A phenylalanine on one of the target's helices stands out at this site, with small and aliphatic binder side chains gathered around its ring. The target is an HTH marR-type domain-containing protein from unclassified Chloroflexota, and the binder is a 78-residue minibinder. All structures and binding outcomes here are computational estimates, and none has been measured.

Target: METEKERLIREIHQLGKEISHSMERYACGAWIDLDLTIGQLKSLMLIDFEGGICVKDLASALKMAPSNATNLVDSLVKAGLVSREENPGDRRMMLLKTTPQGKNLTTNLRESAMRQMSELLTQFSLDGLRALADGLNTFLKLVKAQEIRSDKIPPSQSQTIKLTAPQEEKQQ

Starting binder: RRRRLSGRDGVALRVARFMALRGGAISEEEAEEEEEEYDDEEDAHLSPLTRFIKRYAPRLSDHQTVPILIWASAFASQ

Predicted structure:
């Protein structure tokens, strides 16, 4: 029979799975009404996060054929969401950047996702929020302590931390 | 030994690893890899998040990648 600590660790891993699935589903709702293909949205989000990226790197990162990346970029430029700008250090490479309209769109997506999370949190009781905050603060304190020790320990140290949880990923 | 990622890039990468691991696209061992194992001289100019997406793109569907980008960038912006 496992200890209570071992059971709780397994539950926390399972909750992580459920949270990840929920994050995917909520994000889907955030873009369902946009007039963009998922490839266009993927490209727009990556261009925005990088703050500037050339078509070659965009295609490579997203495993797109170069012609597909060019077509998606052309459609985003035509839609007014992305612009091509000259790379100051490389006259042959154009950087893709979000326009103000494109930035507004990506910002609205991020804010919509965060708003959904905040609305969920407002449904917690005060005691529930305190318990969640306490747990997260405790976890963060332990992570920061581990980072300090890891920075001082030679890279050759093997980690044999026992994870007693079974493989809990979905059946493939 | 390099310092661990911090700030915006560190938050973004951690969110992406969490979602990819729990969505089944990467293993627990892969989720625990140090940041320096992702470094490629070819890709040094790209953010850690973009390098992560590139590394695991063959295993990420579009319906996983877009949420990862939204949530990783959202948390990194806070």
């Amino acid at each position: 029979m496992e200890t209570e600590k071992e059971r709780l660790i397994r539950e926390i891993h399972q909750l992580g799975k459920e949270i990840s699935h929920s994050m995917e589903r909520y994000a889907c709702g955030a873009w369902i009404d946009l007039d963009l293909t998922i490839g266009q949205l993927k490209s727009l989000m990556l261009i925005d996060f990088e703050g500037g990226i050339c078509v070659k790197d965009l295609a490579s990162a997203l495993k797109m054929a170069p012609s597909n990346a060019t077509n998606l970029v052309d459609s985003l430029v035509k839609a007014g969401l992305v612009s091509r700008e000259e790379n100051p250090g490389d006259r042959r490479m154009m950087l893709l950047k979000t326009t103000p309209q494109g930035k507004n769109l990506t910002t609205n997506l991020r804010e919509s996702a965060m708003r959904q999370m905040s609305e969920l949190l407002t449904q917690f009781s005060l005691d529930g929020l305190r318990a969640l905050a306490d747990g997260l603060n405790t976890f963060l304190k332990l992570v920061k302590a581990q980072e300090i020790r890891s920075d001082k320990i030679p890279p050759s140290q093997s980690q044999t931390i026992k994870l007693t949880a079974p493989q809990e990923e979905k059946q493939q | 030994r390099r310092r661990r990622l911090s700030g915006r890039d560190g938050v973004a990468l951690r969110v992406a690893r969490f979602m990819a691991l729990r969505g089944g696209a990467i293993s627990e061992e892969e989720a625990e890899e140090e940041e320096e194992e992702y470094d490629d001289e070819e890709d040094a100019h790209l953010s850690p998040l973009t390098r992560f997406i590139k590394r695991y793109a063959p295993r990420l569907s579009d319906h996983q990648t877009v949420p990862i980008l939204i949530w990783a960038s959202a948390f990194a912006s806070q």

That ring is target F49, contacted by binder A12, S47, L49 and S73. The binder's fourth helix lies along a largely hydrophobic surface that includes target I38, M45 and M114, while its third helix reaches target E50, S60 and K63. Each variant is compared with the baseline, meaning the best design so far, and all mutations are in the binder.

With Q to N at position 78, the interface is predicted to bind about as well as before. This terminal residue rests against target M114, and the shorter asparagine only grazes it. That contact seems to contribute little, and Q78 stays.

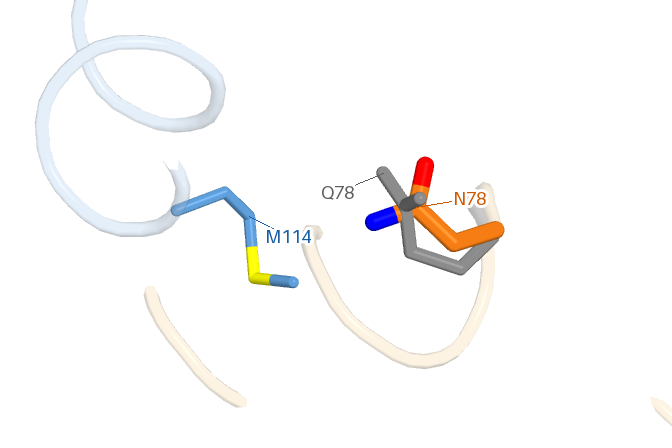
Q to N at position 78 beside target M114, with the old side chain gray, the new one orange and target residues blue. These views use one predicted model apiece and draw its polar contacts as dashes; the description keeps to bonds found in a majority of the models.

Combining V to A at position 15, K to R at 54, L to R at 69 and I to L at 70 gives a far looser predicted grip. The variant cannot be placed reliably, so its contacts are unknown. In the baseline, L69 and I70 both cover target M45, K54 hydrogen-bonds to target S60, and V15 makes no lasting contact. A charged arginine in the hydrophobic patch is a plausible culprit, but it is not isolated. None of these mutations is kept.

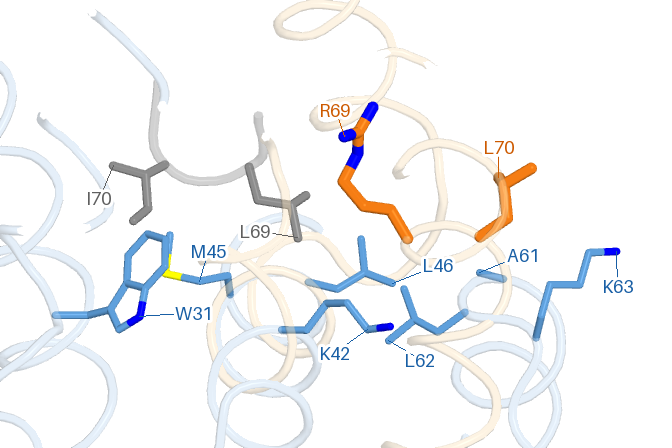
I to L at position 70 and L to R at 69, laid onto the earlier pose, with target residues including W31, K42, M45 and L46.

R to A at position 22 raises predicted affinity and becomes the baseline. The arginine, in the first helix, hydrogen-bonds to target H13 and lies against G16, K17 and S20, whereas alanine just brushes G16 and K17. Lost contacts alone don't explain a gain. One possibility is that a bulky positive side chain beside target K17 costs more than it earns.

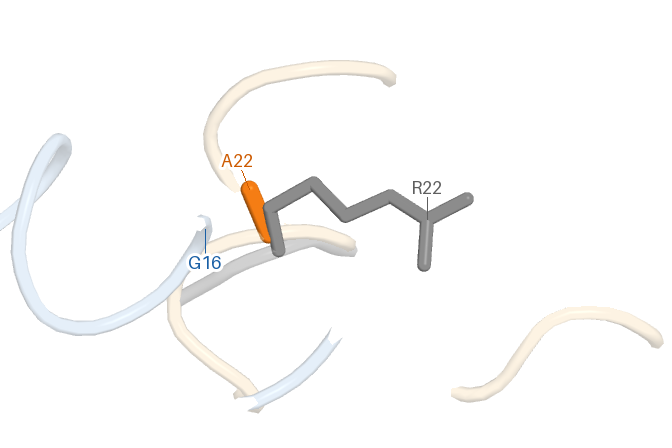
R to A at position 22 near target G16, with the old binder laid onto the new pose.

For S to I at position 47, the interface is predicted to bind worse, so S47 stays. This loop serine hydrogen-bonds to target E50 through both its backbone and its side chain. Isoleucine keeps the backbone bond and the contact with target F49, but has no hydroxyl to offer the carboxylate. The binder shifts and gains some packing elsewhere, apparently too little to compensate.

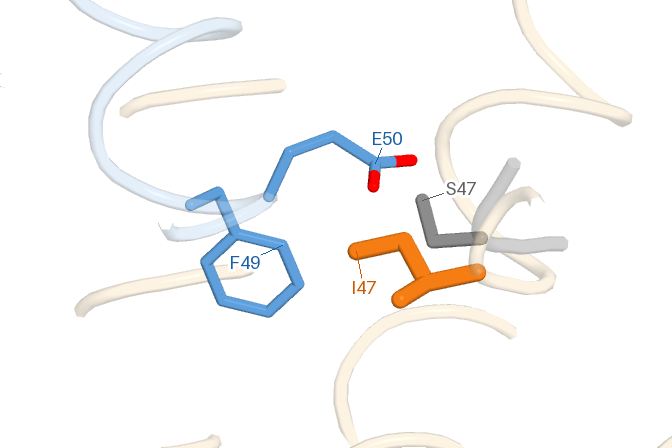
S to I at position 47, with target F49 and E50.

A variant with A to W at position 22, A to F at 57, L to I at 69 and F to Y at 75 has a much looser modelled grip and is dropped. W22 sits against target G16, while F57 gives up alanine's contact with target K63 and hardly reaches K42. I69 and Y75 keep their predecessors' partners. Awkward aromatic bulk or a beta-branched residue in the fourth helix could be responsible, but the effects cannot be separated.

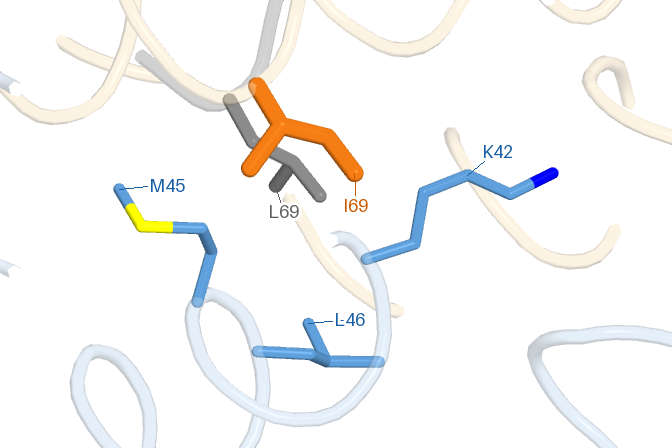
L to I at position 69, with target K42, M45 and L46.

P to S at position 67 improves predicted affinity and is carried forward alongside A22. Proline touches target E24 and A27. Serine keeps only E24, but the binder resettles and its L69 now reaches target L46. Proline has no backbone NH for helical hydrogen bonding, so replacing it may let the fourth helix sit more comfortably.

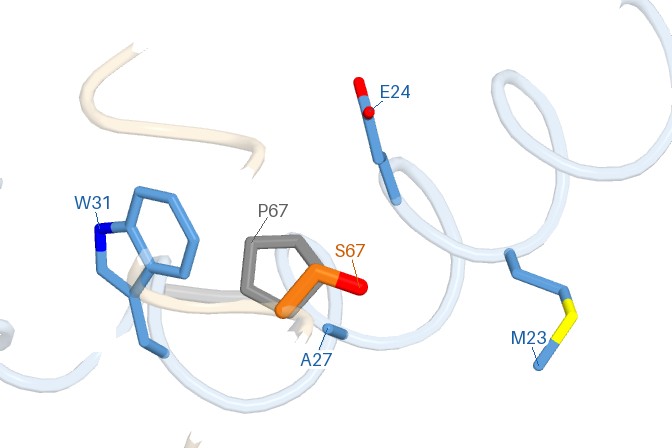
P to S at position 67, with target M23, E24, A27 and W31.

With L to A at position 46, L to M at 49, S to A at 73 and F to D at 75, the interface is predicted to bind far worse, and the baseline stands. A46 loses leucine's hold on target I53 and D57, and D75 leaves target M114. M49 and A73 still meet target F49, but in the shifted pose binder S47 loses its backbone bond to target E50. Stripping hydrophobic packing from separate parts of the interface probably hurts, though no single mutation can be blamed.

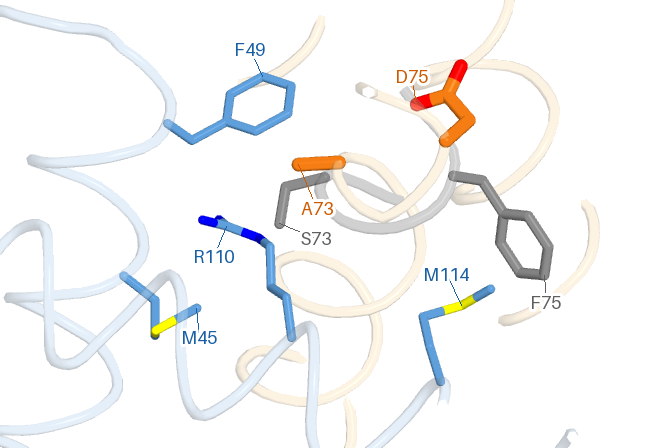
S to A at position 73 and F to D at 75, with target M45, F49, R110 and M114.

M to L at position 19 leaves the computed grip essentially unchanged. The methionine, in the first helix, skims target S20, while leucine settles against target M23. Binder W71 also picks up a hydrogen bond to the backbone of that residue. The added contacts bring no clear benefit, so M19 stays.

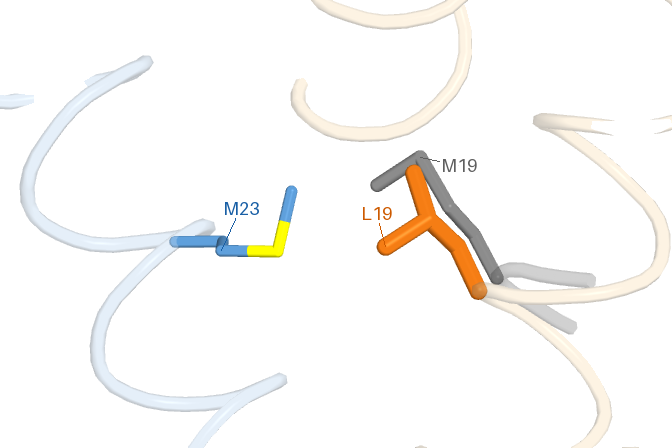
M to L at position 19, with target M23.

S to K at position 73 lowers predicted affinity and is not kept. Serine sits against target F49. Lysine keeps that contact and forms a salt bridge with target D48, but it also lies against target R110 and close to K103. Those positive neighbours, along with the shift in pose, may outweigh the bridge, so check the whole neighbourhood before adding a charge.

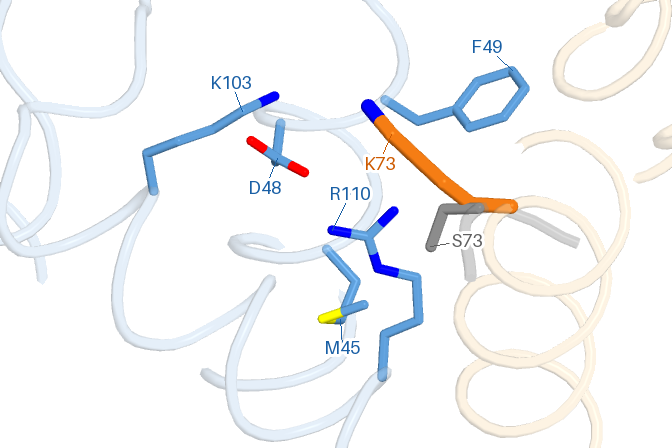
S to K at position 73, with target M45, D48, F49, K103 and R110.

For A to P at position 57, the interface is expected to bind worse, and the baseline is unchanged. Either residue touches target K63, but with proline the binder moves and its L46 loses target I53. A likely reading is that proline distorts the third helix and the disturbance spreads to the preceding loop.

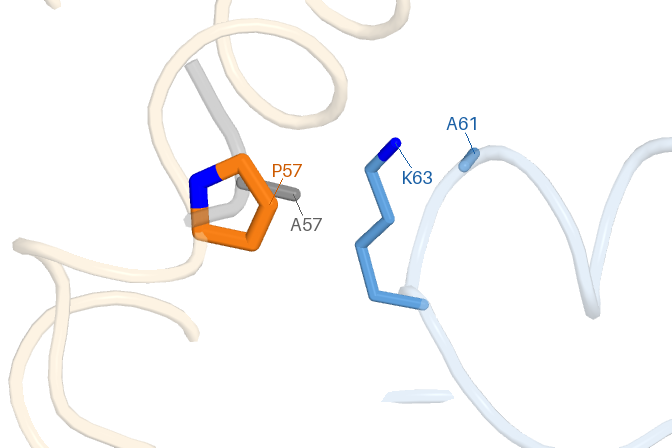
A to P at position 57, with target A61 and K63.

R to K at position 8 gives a predicted grip about equal to the baseline's. Arginine reaches from the first helix to lie on target F49 and hydrogen-bond to its backbone, while lysine makes only glancing contact. Either those interactions are worth little, or the bond gained between binder W71 and the target M23 backbone offsets them. R8 stays.

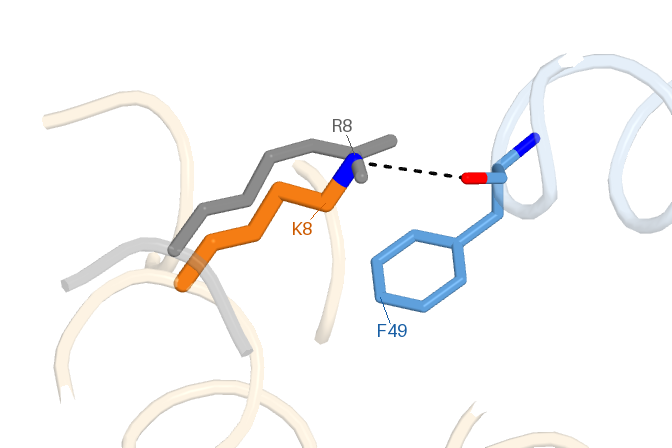
R to K at position 8, with target F49.

Q to E at position 78 leaves predicted affinity flat and is not adopted. Both side chains only brush target M114, although the pose shifts and binder L46 loses target I53. Taken with the asparagine result, this suggests that the terminus tolerates modest changes in length and charge.

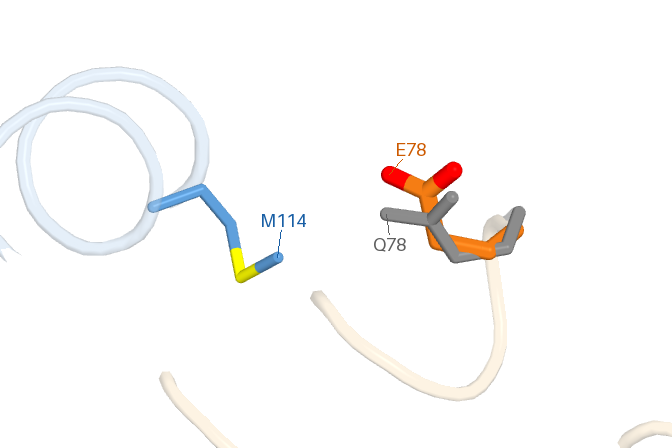
Q to E at position 78, with target M114.

With E to G at position 36, the interface is predicted to bind much as before. The loop glutamate makes faint contact with target Q157, Q159 and T160, and glycine has no steady partner. Those fringe contacts look dispensable, but removing them gains nothing, so E36 stays.

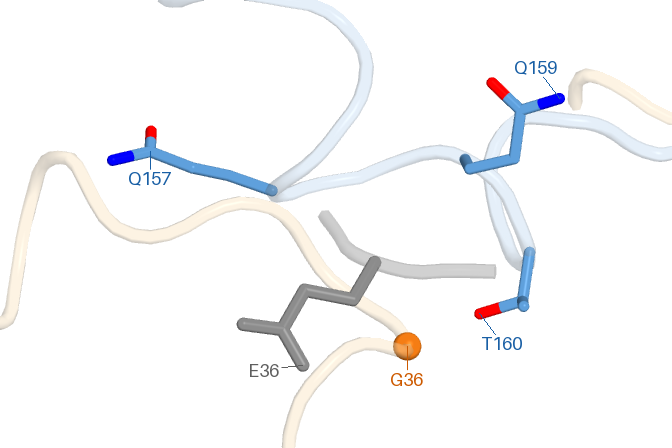
E to G at position 36, with target Q157, Q159 and T160.

E to N at position 36 makes the modelled grip neither clearly tighter nor looser, and is not kept. Asparagine also lets go of the target's C-terminal stretch. As with glycine, binder W71 gains its bond to the target M23 backbone, so that bond's appearance is no guarantee of improvement.

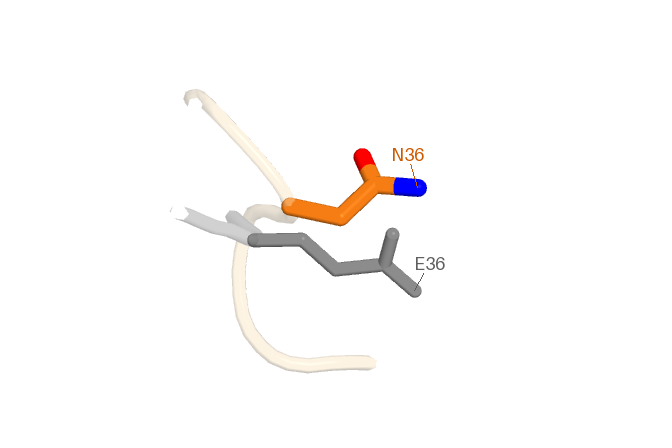
E to N at position 36, with the old binder laid onto the new pose and no target residue near enough to draw.

P to T at position 58 leaves predicted affinity about level. Proline rests on target K63, whereas threonine scarcely reaches it in the shifted pose. P58 stays, and the contrast with position 67 shows that removing a helical proline does not automatically help.

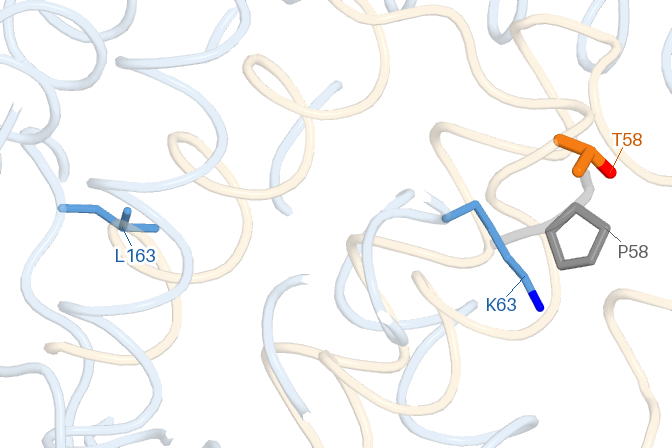
P to T at position 58, with target K63 and L163.

For G to S at position 23, E to P at 28, E to A at 32 and A to E at 57 together, the interface is predicted to bind better, and all four are carried forward. E57 keeps the contact with target K63, adds L62 and forms a salt bridge with K42. As the binder shifts, its K54 gains a backbone hydrogen bond with target K63, and its W71 meets target Y26 and bonds to the M23 backbone. S23 only grazes target K17 and S20, and positions 28 and 32 have no steady target contact before or after. An acid between target lysines is the most visible explanation, but it was not tested alone.

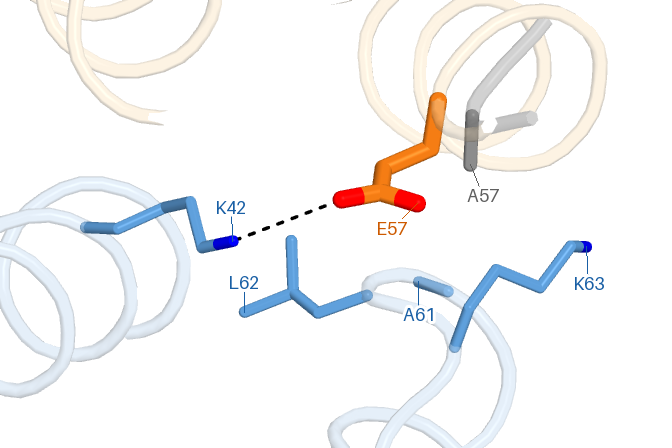
A to E at position 57, with target K42, A61, L62 and K63.

That variant is the best overall, carrying A22, S23, P28, A32, E57 and S67. Its interface is confidently modelled, and it is predicted to bind far better than the start.

Final binder: RRRRLSGRDGVALRVARFMALASGAISPEEAAEEEEEYDDEEDAHLSPLTRFIKRYEPRLSDHQTVSILIWASAFASQ

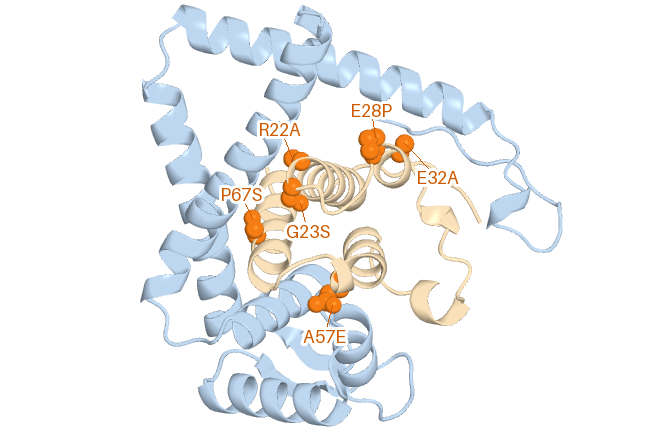
The whole final complex, with the target pale blue, the binder pale orange and side chains that differ from the start as orange spheres.

For this target, the predictions favor a hydrophobic face on the binder's fourth helix. V66 covers target I38 and L41, L69 and I70 cover M45, W71 lies among M23, Y26, M114 and M117, and A74 and F75 meet M114. Binder L46 and L49 extend that packing to target I53 and F49. Most of these assignments rest on modelled contacts or grouped mutations, so their individual worth is uncertain.

Around that core, they favor well-matched polar groups: hydroxyls at binder 47 and 50 for target E50, and probably acids at 57 and 62 for target K42. Single mutations support alanine over arginine at 22 and serine over proline at 67, while positions 8, 19, 36, 58 and 78 tolerate the replacements tried. The predictions argue against isoleucine at 47, proline at 57 and lysine at 73, and, less certainly, against charging or trimming the hydrophobic residues at 46, 69 and 75.